The target was a YezG family immunity protein from Oceanospirillales.

Target sequence: MDKTIDEVYASIGQQIAGAIKDYWSEAWLFVEFFEDAANFKGEYDSDSERKHYEVPDDVFDDFDVLYEITTEGGSNRWNRAKFTLYPDGKFNIDFQWDQALADEIAANS

Starting nanobody, numbered sequentially along the chain: QVQLQESGGGLVQAGGSLRLSCTTSGLIFLINVMSWFRQAPGEEREFVGAINLLLDRTDYADSVKGRFTISRDNAKNTFYLQMNSLKTEDTAVYYCAAERFKPTDDPDDPDYWGQGTQVTVSS

In silico complex, binder last:
Amino acid sequence: MDKTIDEVYASIGQQIAGAIKDYWSEAWLFVEFFEDAANFKGEYDSDSERKHYEVPDDVFDDFDVLYEITTEGGSNRWNRAKFTLYPDGKFNIDFQWDQALADEIAANS
Amino acid sequence: QVQLQESGGGLVQAGGSLRLSCTTSGLIFLINVMSWFRQAPGEEREFVGAINLLLDRTDYADSVKGRFTISRDNAKNTFYLQMNSLKTEDTAVYYCAAERFKPTDDPDDPDYWGQGTQVTVSS
């Protein structure tokens, strides 16, 4: 059985929280997808200071699954995502299609 | 799906202690918060305490602080409510509940509930 989207979101949230060894009030994961690669950047706020965390490797696998789930049917492509996590376990996720990024990838392939 | 089952309720004298258990099964990976509630006859269900599994932090209602403690045994998928210095006003049906990871616009209410276990504190 394939993972559900809820299982994927829970895995992402757990890995973000586990990577932060500080007190934090809000955390983010920024994702850029290329054809066969991805960039991940992790940030969080602690006492009004913006800091970075090292994104765990297992997050790559989670976002591969998430991409398959969210684009099933072919019409909902994205190449950027922002996952926002709050300490109470609530989250938001925003997907974006960035045409400039897509054009840059196509020009260099 | 998550299933919750309480146990450990019973009759106890005031000043005594009792430990309730909440055994979890199913897709327990989805759960971010485990909590205890109670309901006395003719009253609304009230919050007793919770453990945030993401932060590993506990929180308690003022009426039970210092007397009740939540703990967990991950090997048994079980959460506990240790109730000390019990009072007659602690008499109620006790429920464990669970809240999954969820988007900010979903309701804050727990997503899963146990069936409840009766605790009766005699004077």

All structures and changes in binding described here were predicted by computation, and none was measured.

The first candidate carried F101M in CDR3, where Phe101 lay against the target's helical residues Ala10, Gly13 and Gln14 and its strand residue Gly89. The replacement was predicted to be harmless, and the starting design remained the parent. Methionine kept these contacts and reached the target's Phe91, suggesting that a flexible nonpolar chain could stand in for the ring.

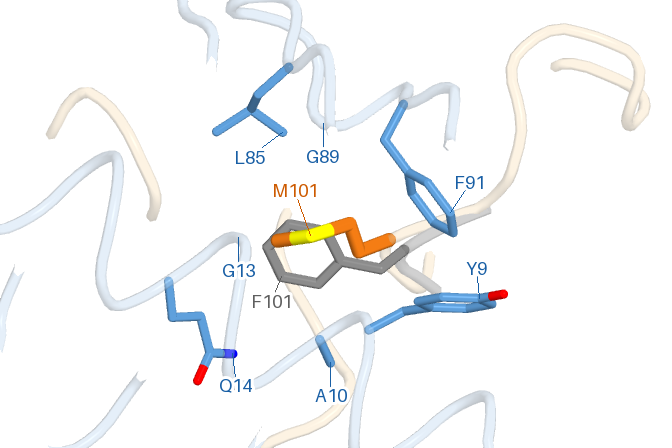
F101M is shown near the target's Ala10, Gly13, Gln14, Gly89 and Phe91, with the old side chain gray, the new one orange and target residues blue. These views use one predicted model apiece and draw its polar contacts as dashes; the text counts only contacts that most of the models share.

In CDR1, F29Y altered a residue that rested on the target's Ala10, Ser11 and Gln14, with a backbone hydrogen bond to Gln14. In silico, the candidate drew level with the parent and was not kept. Tyrosine held the backbone bond but traded the original packing for contact and a hydrogen bond with the target's Glu7, apparently an even exchange.

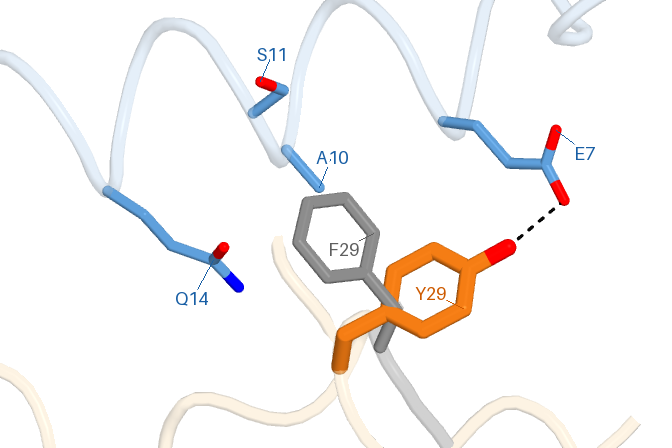
F29Y is shown with the target's Glu7, Ala10, Ser11 and Gln14.

K102G removed a CDR3 side chain that lay along the target's Lys90, at a position whose backbone hydrogen-bonded to that of the target's Phe91. It was predicted to be very harmful. No reliable binding pose emerged. Glycine probably both gave up the packing and loosened a segment that paired with the target's strand.

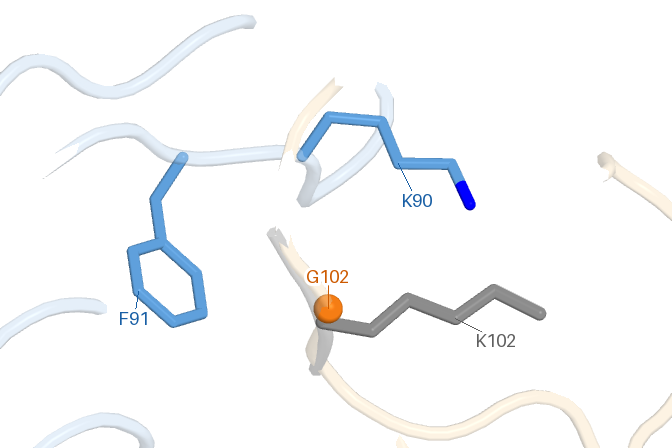
K102G is shown beside the target's Lys90 and Phe91.

Next door, P103Y replaced a proline that sat against the target's Phe91. This candidate underperformed the parent in silico. Its placement on the target was uncertain, but losing proline's backbone restraint, or adding a bulky ring, may have disturbed CDR3.

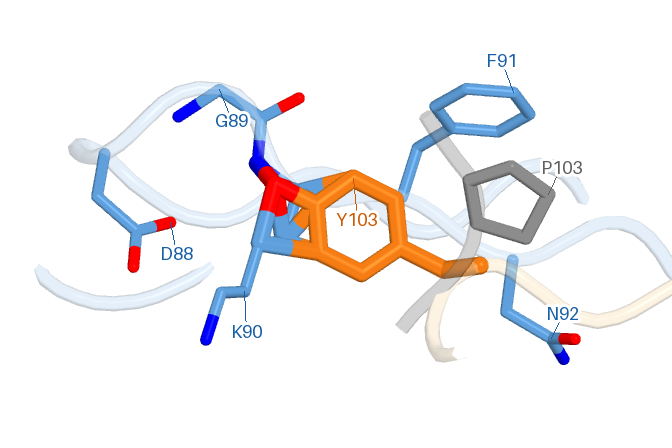
P103Y is shown with the target's segment from Asp88 to Asn92.

L54Y changed a CDR2 leucine in contact with Ala17 on the target's helix. The prediction was that it was harmful. With no trustworthy pose to inspect, one could only infer that a rigid aromatic ring suited the site less well than leucine.

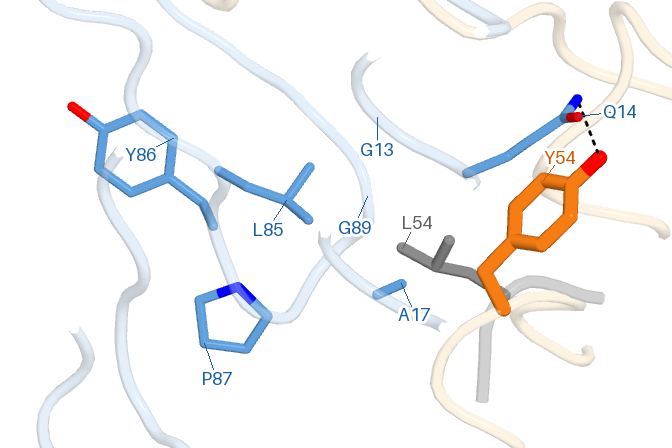
L54Y is shown near the target's Gln14, Ala17, Leu85 and Pro87.

F101E put an acid in place of the binder's ring that bridged the target's Ala10, Gly13, Gln14 and Gly89. The candidate underperformed by a wide margin in silico. The complex could not be modelled with confidence. Burying a carboxylate in this largely nonpolar site would likely cost hydration with little in return.

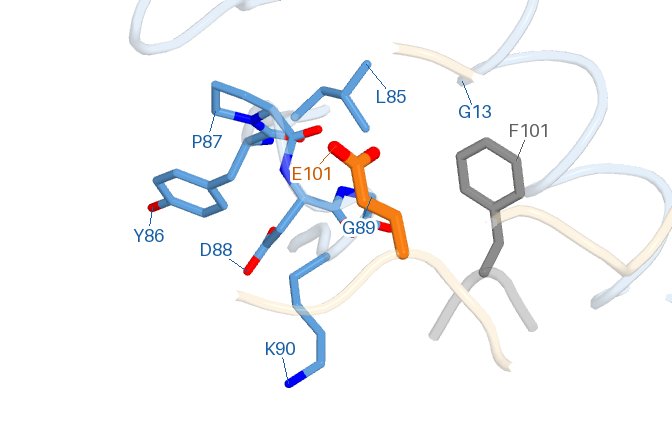
F101E is laid onto the parent's pose, near the target's Gly13 and Leu85 through Lys90.

F29N exchanged the CDR1 ring on the target's Ala10, Ser11 and Gln14 for a small amide. It was predicted to be helpful, and the candidate became the parent. Asn29 retained only the backbone bond to Gln14. Elsewhere, the binder's Phe101 reached the target's Tyr9 and Phe83, and its Leu54 reached Leu85, while its Asn52 and Thr104 lost hydrogen bonds to the target's Pro87 and Asn92. Removing the ring may have let the neighboring loops seat differently, though these mixed changes did not clearly explain the gain.

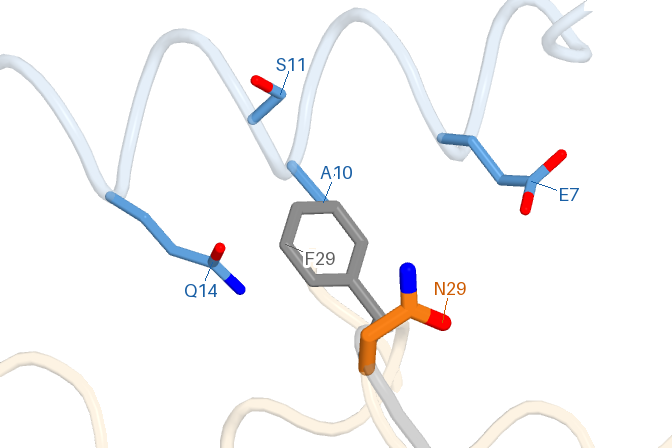
F29N is shown with the target's Glu7, Ala10, Ser11 and Gln14.

P103F placed a phenyl ring where the binder's proline met the target's Phe91. The replacement was predicted to be strongly harmful. As with tyrosine, no dependable pose resulted, which pointed to ring bulk or the missing proline restraint rather than to tyrosine's hydroxyl.

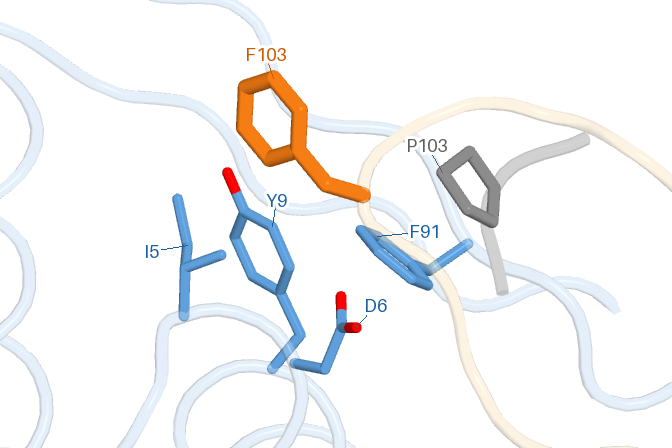
P103F is laid onto the parent's pose, with the target's Ile5, Asp6, Tyr9 and Phe91.

T104S trimmed a CDR3 residue that touched the target's Tyr86 and shared a backbone hydrogen bond with its Phe91. The candidate neither outperformed nor underperformed in silico, so threonine stayed. Serine preserved both interactions, implying that the methyl group contributed little.

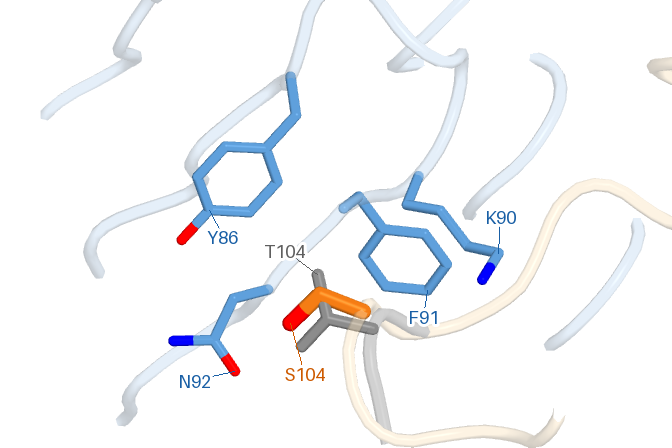
T104S is shown with the target's Tyr86, Lys90, Phe91 and Asn92.

In CDR1, Leu27 only grazed the target's Glu7 before the replacement L27N. The change was predicted to be harmless and was not carried forward. Asparagine hydrogen-bonded to Glu7, and the bonds from the binder's Asn52 and Thr104 returned, while its Phe101 left the target's Phe83. A bond at the exposed rim probably gained little over bonding to water.

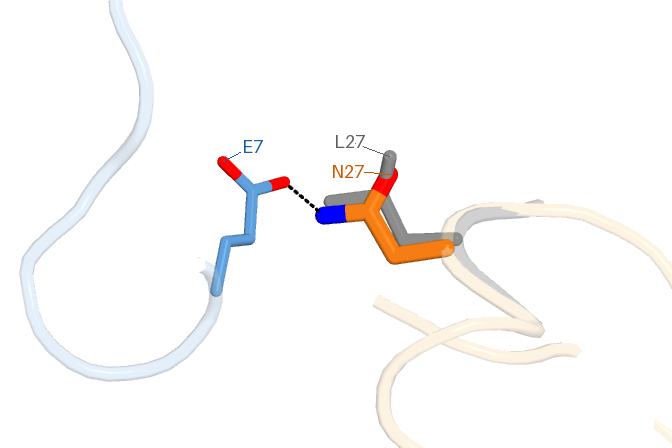
L27N is shown beside the target's Glu7.

E99R reversed the charge of a CDR3 residue that had only slight contact with the target's Lys90. The candidate outperformed the parent in silico and took its place. Arg99 hydrogen-bonded to the backbone of the target's Asp88. The binder's Lys102 gained a backbone bond to the target's Gly89, and its Asn52 and Thr104 regained their bonds. Removing a negative charge near Asp88 could have accounted for the benefit, whatever arginine itself added.

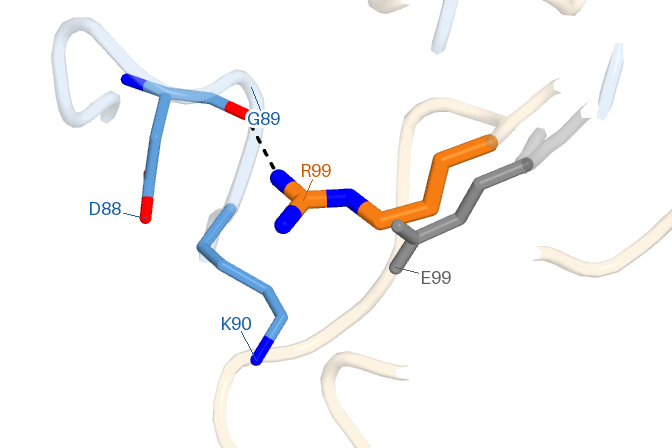
E99R is shown with the target's Asp88, Gly89 and Lys90.

N32A shortened a CDR1 side chain that hydrogen-bonded to the backbone of the target's Asp88. It was predicted to be very helpful, and this candidate became the new parent. Alanine only brushed the target's Asp88 and Gly89, but the binder's Val33 now rested on Asp88, and its Leu54 on the target's Trp24 and Pro87. The smaller residue seemingly let CDR1 and CDR2 close around this target loop, outweighing the lost bond.

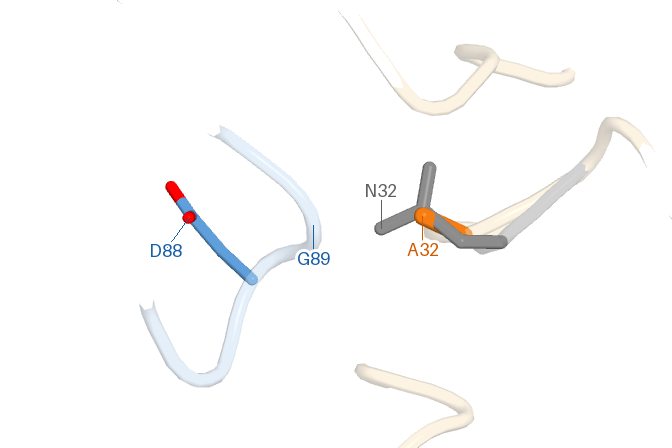
N32A is shown beside the target's Asp88 and Gly89.

T104Q lengthened a binder residue that by then contacted the target's Tyr86, Lys90, Phe91 and Asn92, bonding to Asn92 and to the Phe91 backbone. The predicted effect was neutral, and the parent stood. Glutamine kept only the Tyr86 contact and the backbone bond. Together with serine, it suggested that the main chain mattered more here than the side chain.

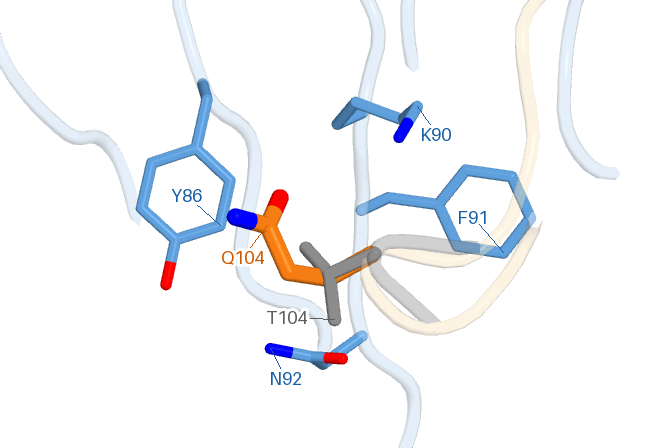
T104Q is shown with the target's Tyr86, Lys90, Phe91 and Asn92.

With I31V, the change fell on a CDR1 residue that scarcely reached the target's Gln14. It was predicted to be harmless, and isoleucine was retained. Valine was equally peripheral, so the missing carbon presumably had little to do at the interface.

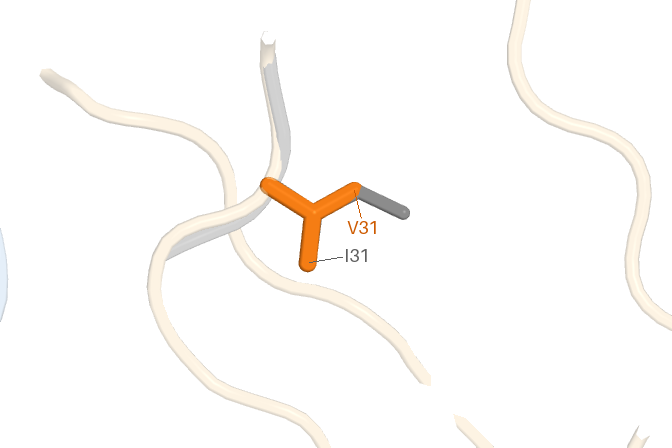
I31V is shown alone, with no target residue close enough to draw.

A32Y introduced a large ring where the binder's alanine lightly touched the target's Asp88 and Gly89. In silico, the candidate badly underperformed the parent. Tyrosine pressed on both residues and hydrogen-bonded to the Asp88 backbone, but the binder's Val33, Leu54 and Leu27 lost contact with the target's Asp88, Trp24 and Glu7, respectively. Like asparagine, it appeared to make its own bond while holding its neighbors away.

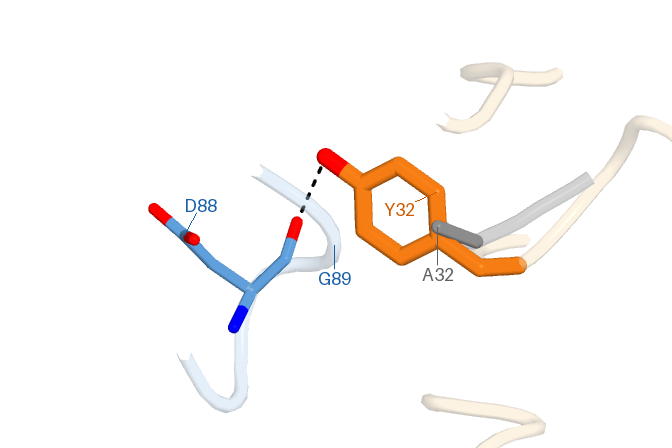
A32Y is shown beside the target's Asp88 and Gly89.

L54F enlarged the CDR2 leucine, now nestled among the target's Ala17, Trp24 and Pro87. This replacement was predicted to be harmful. Phenylalanine kept those partners and extended to the target's Asp88 and Gly89, while the binder's Leu27 came off the target's Glu7. The extra contact did not explain the decline, but the similar result with tyrosine suggested a poor fit for aromatic rings.

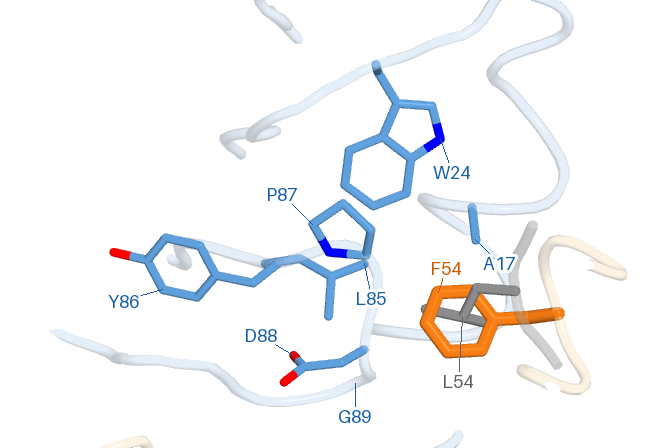
L54F is shown with the target's Ala17, Trp24, Pro87, Asp88 and Gly89.

F101D substituted a short acid for the binder's ring, which in this parent touched the target's Ala10, Gly13, Gln14, Leu85, Gly89 and Phe91. The candidate underperformed severely in silico. It yielded no convincing pose, echoing glutamate and supporting the view that this pocket did not accommodate a negative charge.

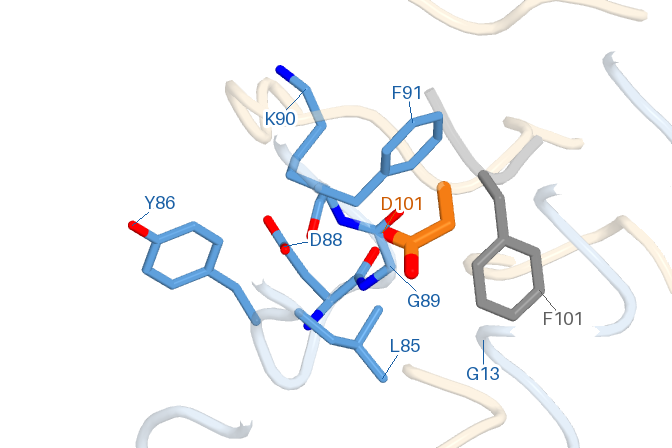
F101D is laid onto the parent's pose, near the target's Gly13, Leu85, Gly89 and Phe91.

R99L removed the binder's arginine, which in this parent formed a salt bridge and a hydrogen bond with the target's Asp88 and lay against its Lys90. The change was predicted to be harmless, and arginine stayed. Leucine made no consistent contact with the target. The earlier gain at this position therefore probably came more from losing glutamate than from arginine's bonds.

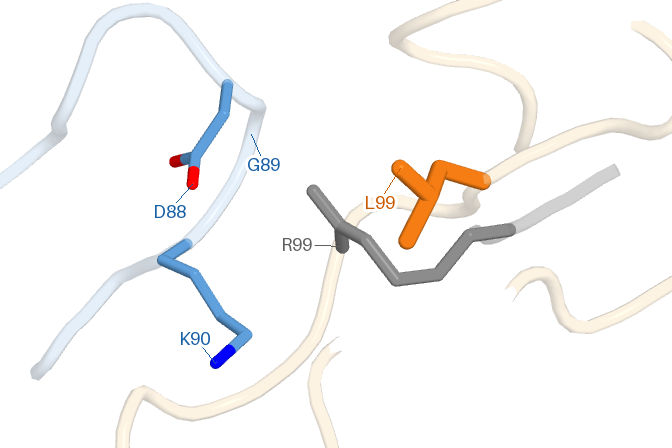
R99L is shown with the target's Asp88, Gly89 and Lys90.

F101P put proline at the CDR3 position spanning the target's helix and its Leu85, Gly89 and Phe91. The prediction was of a very harmful replacement. Proline reached only the target's Ala10. The binder's Asn29 lost its bond to the target's Gln14, its Val33 left Asp88, and its Leu30 shifted along the helix. Although nonpolar, proline was probably too short to fill the pocket and may have bent the loop.

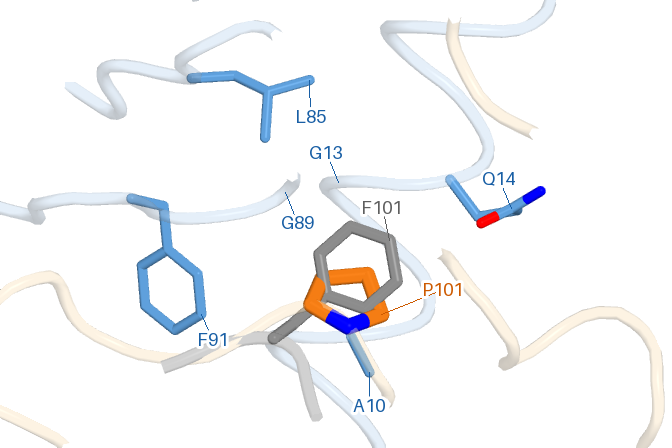
F101P is shown with the target's Ala10, Gly13, Gln14, Leu85, Gly89 and Phe91.

The best design combined F29N, E99R and N32A. It far outperformed the starting nanobody in silico, and its interface was modelled with confidence.

Final sequence: QVQLQESGGGLVQAGGSLRLSCTTSGLINLIAVMSWFRQAPGEEREFVGAINLLLDRTDYADSVKGRFTISRDNAKNTFYLQMNSLKTEDTAVYYCAARRFKPTDDPDDPDYWGQGTQVTVSS

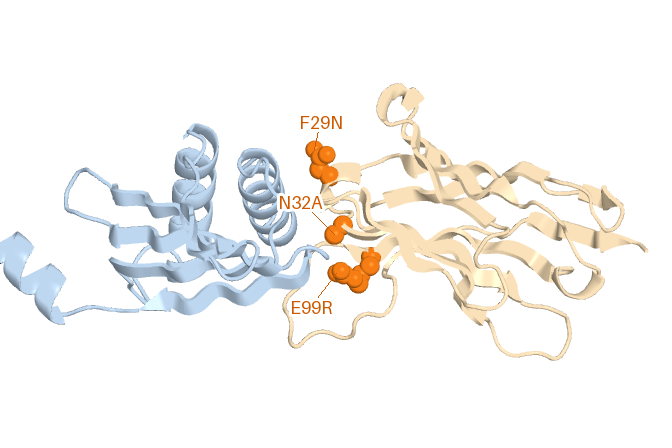
The final complex is shown with the target pale blue, the binder pale orange and the side chains that differ from the start as orange spheres.

Overall, the predictions favored an interface anchored by CDR3. Binder position 101 needed a sizeable nonpolar side chain, phenylalanine or methionine, between the target's helix and its Leu85, Gly89 and Phe91. Acids and proline were strongly disfavored there. The binder's Lys102 through Thr104 ran along the target's strand, with backbone bonds to Gly89 and Phe91. Glycine at 102 and aromatics at 103 were predicted to weaken binding, whereas 104 accepted threonine, serine or glutamine. The binder's Asp108 formed a salt bridge with the target's Lys90, but its importance went untested.

Around the target's Pro87 and Asp88, the predictions favored a close fit: alanine at binder position 32, leucine rather than an aromatic at 54, and arginine or leucine rather than glutamate at 99. Along the target's helix, asparagine was preferred to an aromatic at binder position 29, while 27 and 31 tolerated the changes tried. Added bulk beside the target's loop was best avoided, even when it brought new contacts or a hydrogen bond.